The target is a TfoX/Sxy family protein from Hyphomicrobiales.

Target sequence: MAVSKEFAECLREQFSVVPGSETRRMFGGVGVFRHGLMYALGTSGGRLAFKTDSETIPAFEAAHCEEWIHTRANGTTARMGYWYAPDYILDDPEAFEKWAFEAYVTAVRADSRKPAGKRKLK

Starting minibinder sequence: MSSYKEDVIISLEFVGKIENESADELVKKLKSMSEEEAEKYYKEIDKKIFKVPPEKGFWEALLKILFNQ

Here is the predicted structure of the unmutated complex.
């Protein structure tokens, strides 16, 4: 099933609580960007995943969230670098803002670790 | 007008994670194939990740990056 325009517009509205965010339909999903950095992804299954790193993963674990993992044919796993959002924030704009902004900060940390010529920021 | 080049770069990173390869190694692998083979290979992996094909412009950009510069 294709990602619907309704789902993409719903995400755009939800992410308006993080000013400067924009959504974009892309490669089988809806990417959420701020200042040129993708920090969240809406999947074809209608689920929302946030970019994570070692600093944010413990909060996702404490909230009993699911990590986005792909199991390869040989039984090994690929960790995609994203975790699915907690369900409770979908109806709580204040909580949504906090979780979404932390994902953006995660994207900023990842960008800051790139060589200067490859950074999106500054 | 959005740039599909950025979409392709992001996608190569995700597909690379599936294939346990860096984006650069994946590009080298794809360039060693014919255009038809590379497209088919990539589409099969992408479908496993997202289940929905990307828009038509994405494939044109991917093939341009791989085979036309």

All structures and binding effects described here are computed, and only experiments could confirm them.

## Mutant 1: position 18

Ile18→Tyr, in the binder's first helix, weakens predicted binding relative to the starting design, which is the initial baseline. Ile18 rests against target His70 and Met80, and its backbone hydrogen-bonds to target Arg72. The mutant has no reliable modelled placement, so what the larger, more polar ring does here is unknown.

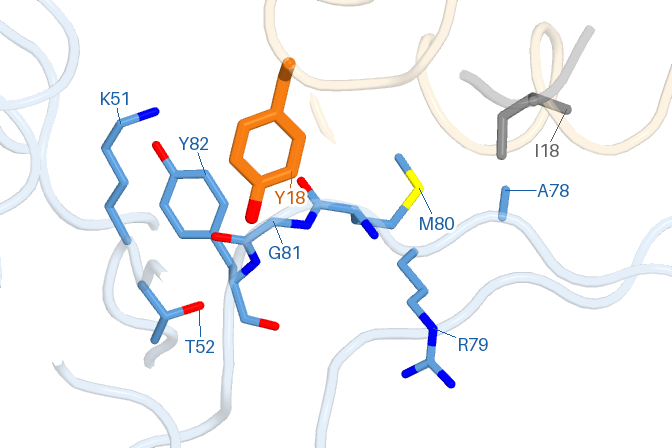
Ile18→Tyr overlaid on the baseline pose near target Ala78, Arg79 and Met80, with the old side chain gray, the new one orange and target residues blue. Each close-up shows one of several predicted models, with close polar atoms joined by dashes; some don't hold up in repeat predictions, and the text doesn't count them.

## Mutant 2: position 50

With Phe50→Met, predicted binding is weaker. In the binder's third helix, Phe50 lies against target Phe27, Gly28 and Trp68 and makes a backbone hydrogen bond to Ser44. The mutant's position is uncertain, but a flexible methionine may be a poor substitute for a flat ring among these aromatic neighbours.

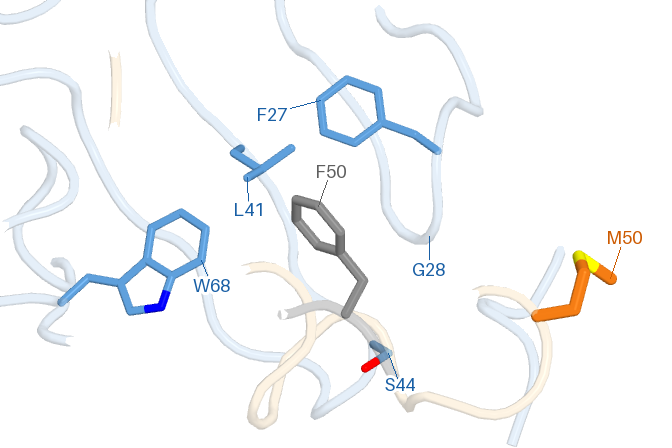
Phe50→Met overlaid on the baseline pose, with target Phe27, Gly28, Ser44 and Trp68.

## Mutant 3: positions 3 and 6

Ser3→Leu/Glu6→Gln leaves predicted binding about the same, and the baseline stays. Ser3 only grazes target Arg24, and leucine finds no lasting contact. Gln6 still touches target Lys120 but cannot form glutamate's salt bridge, while binder Ser2 loses its hydrogen bond to Arg24. These polar links near the binder's N-terminus appear dispensable here.

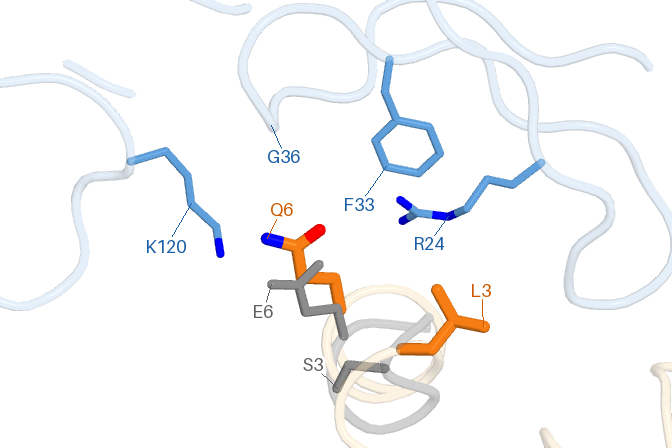
Ser3→Leu/Glu6→Gln with target Arg24, Phe33 and Lys120.

## Mutant 4: positions 15 and 55

Val15→Ala/Glu55→Asp makes no appreciable difference to predicted binding and is not kept. Neither residue at position 15 holds a contact with the target, and the shorter Asp55 preserves the loop's salt bridge to target Arg25. Elsewhere, binder Lys48 gains contact with target His70, while the Ser2 hydrogen bond and Phe50's packing against target Trp68 disappear.

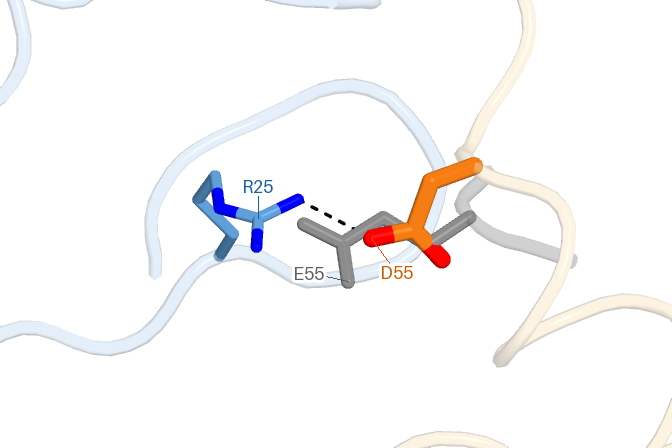
Glu55→Asp beside target Arg25.

## Mutant 5: positions 18 and 50

Predicted binding weakens with Ile18→Pro/Phe50→Met, and no dependable pose emerges. Proline lacks an amide hydrogen and could distort the helix where its backbone meets target Arg72. However, Met50 is already unfavourable alone, so proline's share cannot be judged.

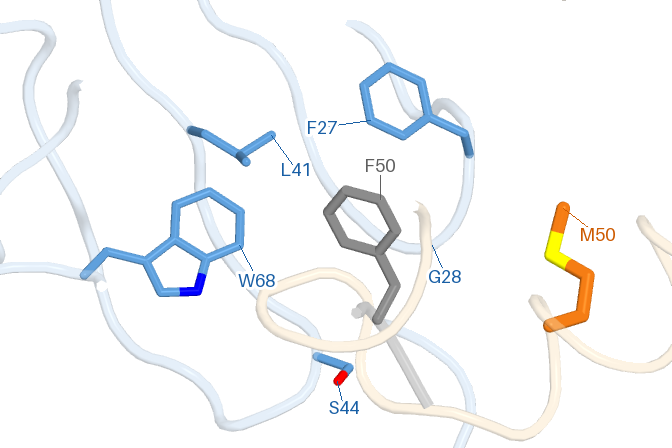
Phe50→Met overlaid on the baseline pose near target Phe27, Leu41 and Trp68.

## Mutant 6: positions 18 and 52

Ile18→Tyr/Val52→Leu also gives weaker predicted binding. Val52, in the loop after the third helix, nestles against target Ala2, Gly28 and Ser44. The mutant cannot be placed with confidence. Leucine evidently fails to compensate for Tyr18, though it is not necessarily harmful itself.

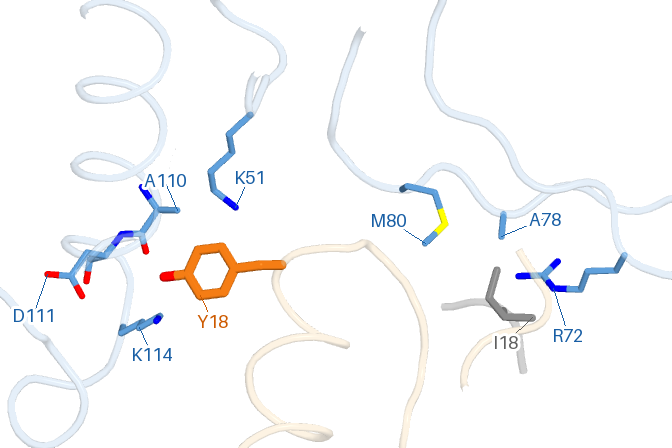
Ile18→Tyr overlaid on the baseline pose, with target Arg72, Ala78 and Met80.

## Mutant 7: position 14

Phe14→Tyr is predicted to bind more weakly. From the first helix, Phe14 reaches into a hydrophobic pocket of target Phe27, Met38, Trp68, Met80 and Tyr82. The replacement adds only a hydroxyl, yet the pose becomes unreliable. The pocket may lack room for that group or a partner to replace the water it sheds.

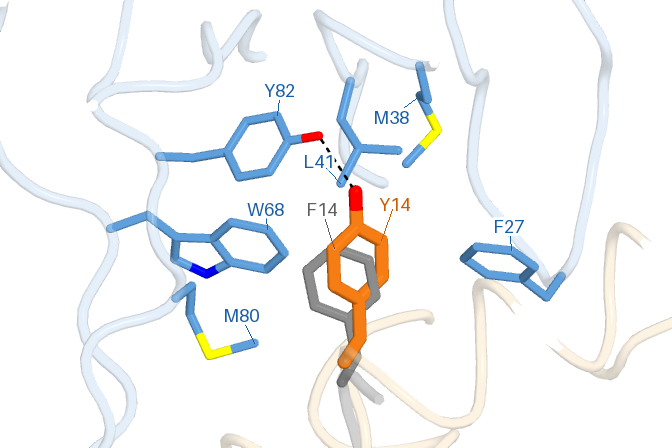
Phe14→Tyr among target Phe27, Met38, Trp68, Met80 and Tyr82.

## Mutant 8: positions 4 and 50

For Tyr4→Asp/Phe50→Leu, predicted binding is weaker and the binding geometry unresolved. Tyr4 has no persistent target contact, whereas Leu50 removes the ring that meets target Phe27 and Trp68. That loss is a plausible cause, as with methionine, but an effect of Asp4 on the first helix cannot be excluded.

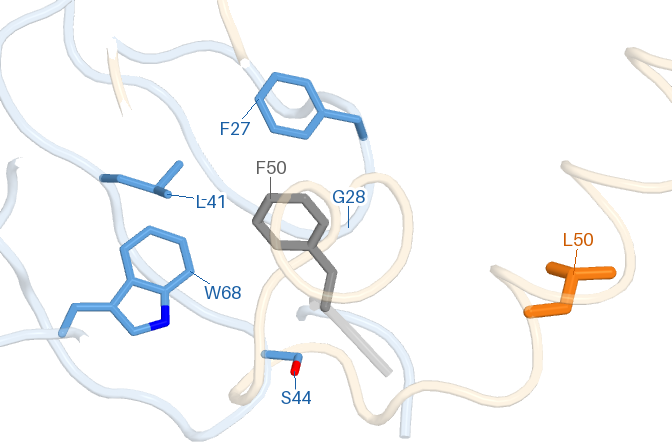
Phe50→Leu overlaid on the baseline pose, with target Phe27, Gly28 and Trp68.

## Mutant 9: position 17

Lys17→Tyr weakens predicted binding. Lys17, in the first helix, lies against target Met80 and has a backbone hydrogen bond to Arg72. The mutant yields no trustworthy contacts. Possibly the flexible lysine chain can cover Met80 while keeping its charge in water, a fit that a rigid ring cannot copy.

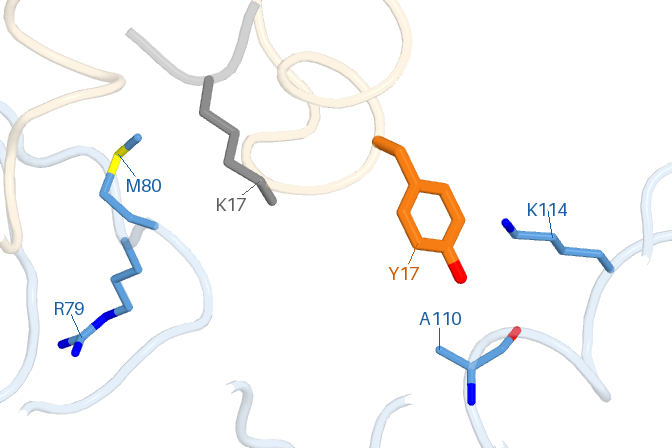
Lys17→Tyr overlaid on the baseline pose near target Arg79, Met80 and Lys114.

## Mutant 10: positions 7 and 50

Weaker predicted binding follows Asp7→Phe/Phe50→Tyr, with no settled pose. Binder Asp7 forms a salt bridge with target Arg24 and touches Met26. Phenylalanine removes that charge, while Tyr50 adds a hydroxyl to a ring in largely nonpolar surroundings. Either replacement could be responsible.

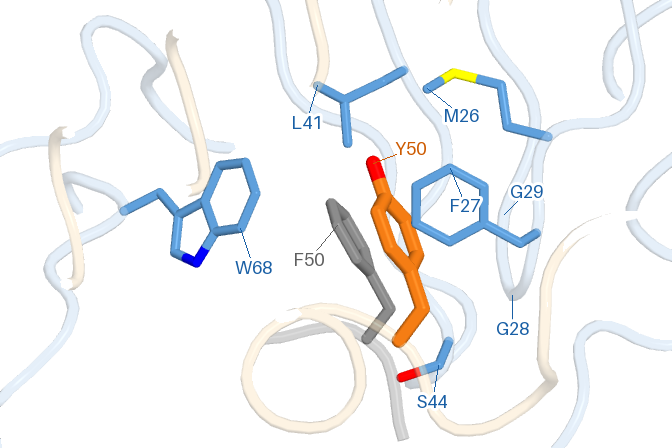
Phe50→Tyr with target Phe27, Gly28, Ser44 and Trp68.

## Mutant 11: position 18

With Ile18→Met, predicted binding is essentially unchanged, so the baseline stands. Methionine keeps isoleucine's contacts and also reaches target Trp68. The binder shifts, bringing its Ser11, Leu12 and Phe14 against target Met26, Phe27 and Leu41, respectively. In exchange, binder Lys17 and Asn20 let go of target Arg72, and Phe50 leaves target Phe27. The gains and losses seem to cancel.

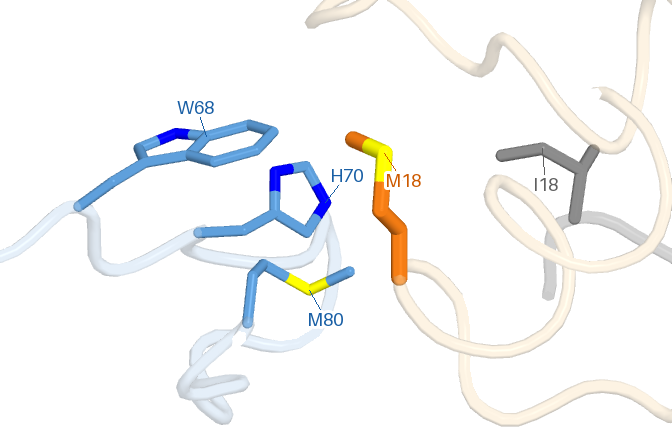
Ile18→Met with target Trp68, His70 and Met80, the earlier binder overlaid on the new pose.

## Mutant 12: positions 14 and 18

Phe14→Leu/Ile18→Leu makes predicted binding weaker. Both replacements remain hydrophobic, but the mutant has no convincing pose. Leucine may underfill the pocket that Phe14 occupies, although the altered branching at position 18, beside target His70 and Met80, could also contribute.

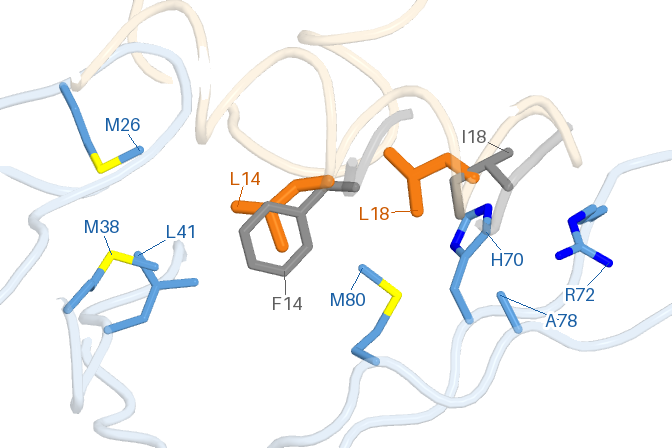
Phe14→Leu/Ile18→Leu with target Met38, Leu41, His70 and Met80.

## Mutant 13: positions 9 and 18

Ile9→Glu/Ile18→Tyr gives much stronger predicted binding and becomes the baseline. Tyr18 retains the packing against target His70 and the backbone hydrogen bond to Arg72. It gives up target Met80, which binder Ile49 now touches. Binder Ser2 loses its hydrogen bond to target Arg24, and Phe50 loses contact with target Gly28.

These contacts do not explain so large a gain. Tyr18 alone is unfavourable, so Glu9 makes the difference in this background, yet neither isoleucine nor glutamate at position 9 steadily touches the target. The acid might suit the helix surface better or complement nearby basic target residues from a distance. Glu9 is not tested without Tyr18, so the two are best treated as a pair.

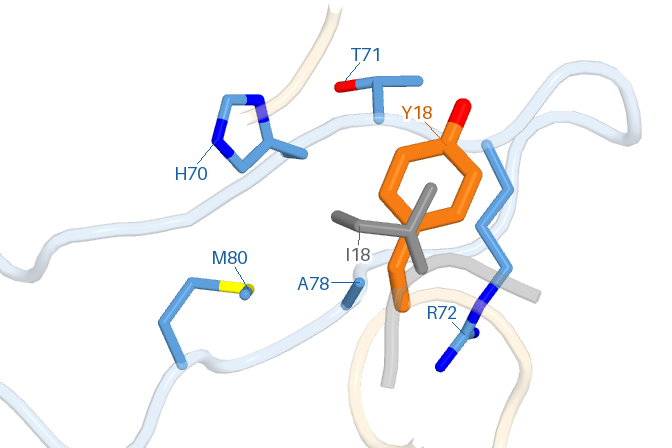
Ile18→Tyr with target His70, Arg72 and Met80.

## Mutant 14: positions 20 and 48

Against the new baseline, Asn20→Lys/Lys48→Phe is predicted to bind much more weakly. Asn20, just past the first helix, brushes target Arg72, which a lysine might repel. Lys48 in the third helix hydrogen-bonds to target His70 through its backbone, so any harm from phenylalanine to that bond would be indirect. No reliable pose is available to distinguish these possibilities.

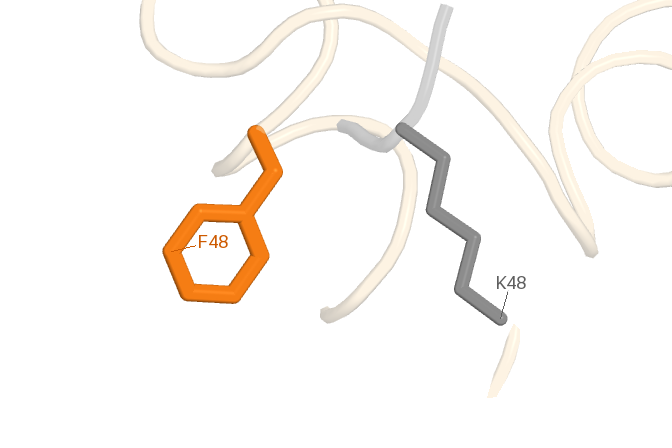
Lys48→Phe overlaid on the baseline pose, with no target residue near enough to draw.

## Mutant 15: position 10

Ile10→Arg sharply weakens predicted binding. From the first helix, isoleucine fits among target Met26, Phe27, Phe33 and Met38. Arginine keeps the aromatic neighbours but loses the methionines and brings its positive charge near target Lys120. Binder Asp7 also leaves Met26, while Pro54 gains contact with Phe27. Poorer hydrophobic packing and charge repulsion probably both count against it.

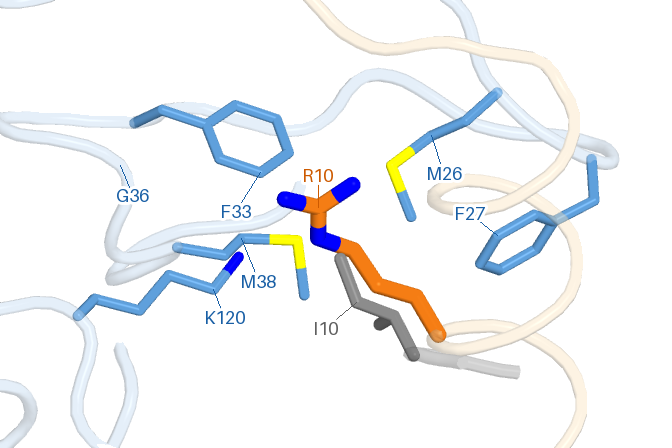
Ile10→Arg with target Met26, Phe27, Phe33, Met38 and Lys120.

## Mutant 16: position 46

Predicted binding is stronger with Asp46→Tyr, which joins Glu9 and Tyr18 in the baseline. The aspartate in the third helix has no stable target contact, whereas tyrosine reaches target Phe27. Binder Glu6 also comes to rest against target Phe33. The gain likely comes from covering more of Phe27, which the binder already surrounds with Ile10, Ser11, Phe14 and Phe50.

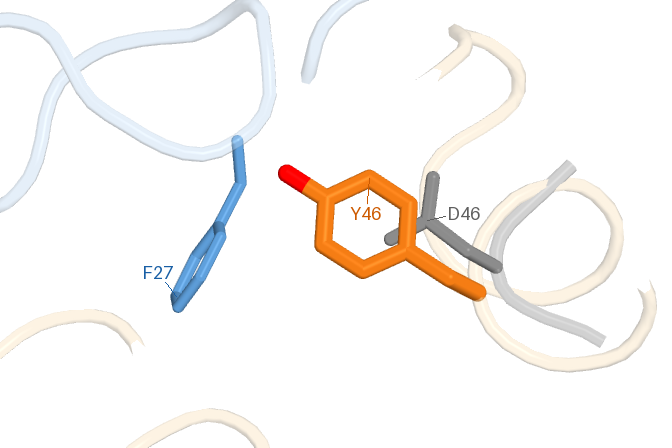
Asp46→Tyr beside target Phe27.

## Mutant 17: positions 7 and 24

Asp7→Lys/Asp24→Pro leads to far weaker predicted binding and an undetermined pose. In the baseline, binder Asp7 pairs with target Arg24, and binder Asp24, in the second helix, pairs with target Lys118. Both acids are removed, Lys7 may repel the arginine, and proline may disturb its helix. Their separate costs are unknown.

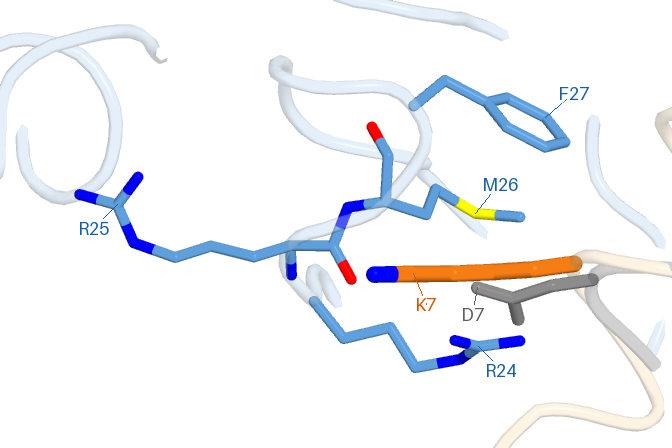
Asp7→Lys overlaid on the baseline pose, with target Arg24, Arg25 and Met26.

## Mutant 18: positions 11 and 19

With Ser11→Leu/Glu19→Asp, predicted binding is much weaker. The small Ser11 sits against target Phe27, where leucine may not fit. Glu19 makes only glancing contact with target Arg72, and aspartate is shorter and less suited to a helix. The mutant's placement is too uncertain to confirm either explanation.

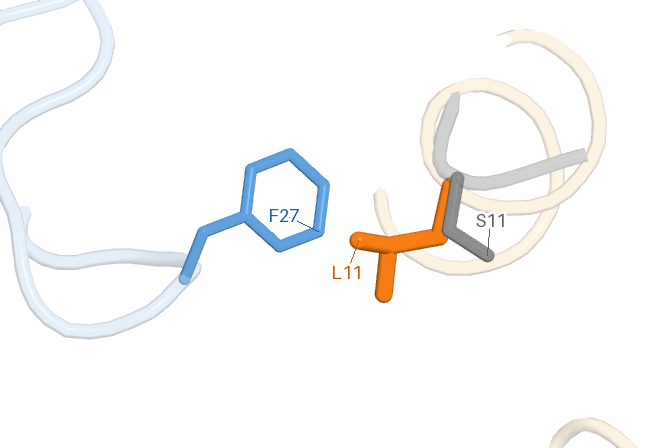
Ser11→Leu overlaid on the baseline pose beside target Phe27.

## Mutant 19: position 49

Ile49→Val leaves predicted binding about level and is not adopted. This third-helix residue keeps its backbone hydrogen bond to target His70 and its packing against Met80, but the shorter valine no longer reaches Trp68. That particular contact seems to contribute little.

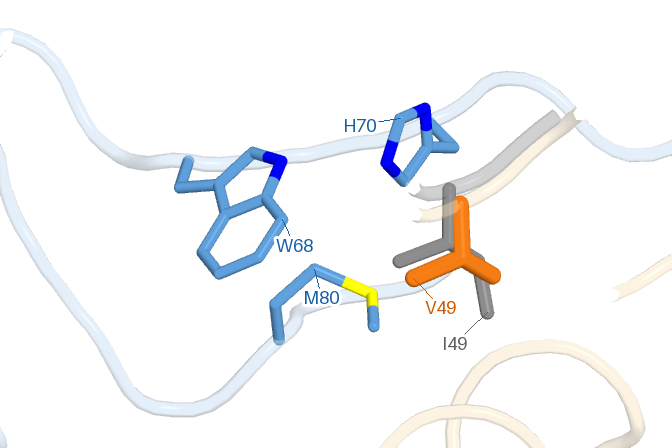
Ile49→Val with target Trp68, His70 and Met80.

## What the target favours

The best design is mutant 16, carrying Ile9→Glu/Ile18→Tyr/Asp46→Tyr. Its modelled interface is confident, and its predicted binding is much stronger than that of the starting design.

Final sequence: MSSYKEDVEISLEFVGKYENESADELVKKLKSMSEEEAEKYYKEIYKKIFKVPPEKGFWEALLKILFNQ

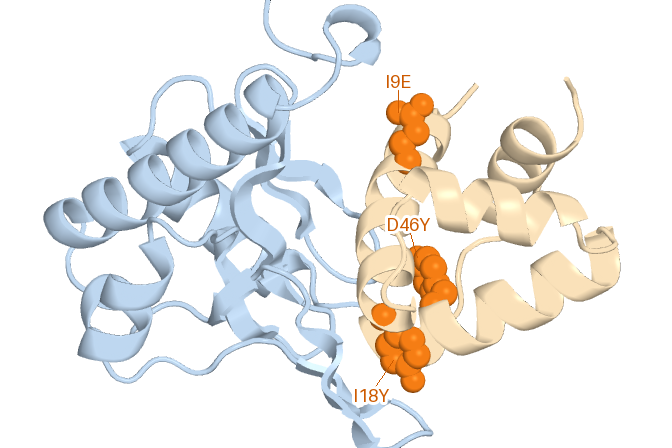
The final complex, with the target pale blue, the binder pale orange and the side chains that differ from the start as orange spheres.

The predictions favour close nonpolar packing over target Phe27, Phe33, Met38, Trp68 and Met80. On the binder, that means isoleucine at position 10, phenylalanine at 14 and 50, and tyrosine at 46 to extend the cover over Phe27. Position 49 accepts isoleucine or valine, and keeping Ser11 small is prudent. Backbone hydrogen bonds frame this patch, linking binder residues 17 and 18 to target Arg72, 49 to His70 and 50 to Ser44. Lysine is preferred to tyrosine at 17, and Tyr18 is favoured only in the company of Glu9.

The target's rim is basic, and the final binder meets it with acids: Glu6 pairs with target Arg24 and Lys120, Asp7 with Arg24, Glu13 with Lys114, and Asp24 with Lys118. The charge at position 6 appears optional in the starting background, while the evidence for Asp7 and Asp24 comes only from combined replacements.

The clearest things to avoid are arginine at position 10, a hydroxyl on the ring at 14 and methionine at 50. More tentatively, the predictions also argue against positive charges facing the rim and prolines in the helices.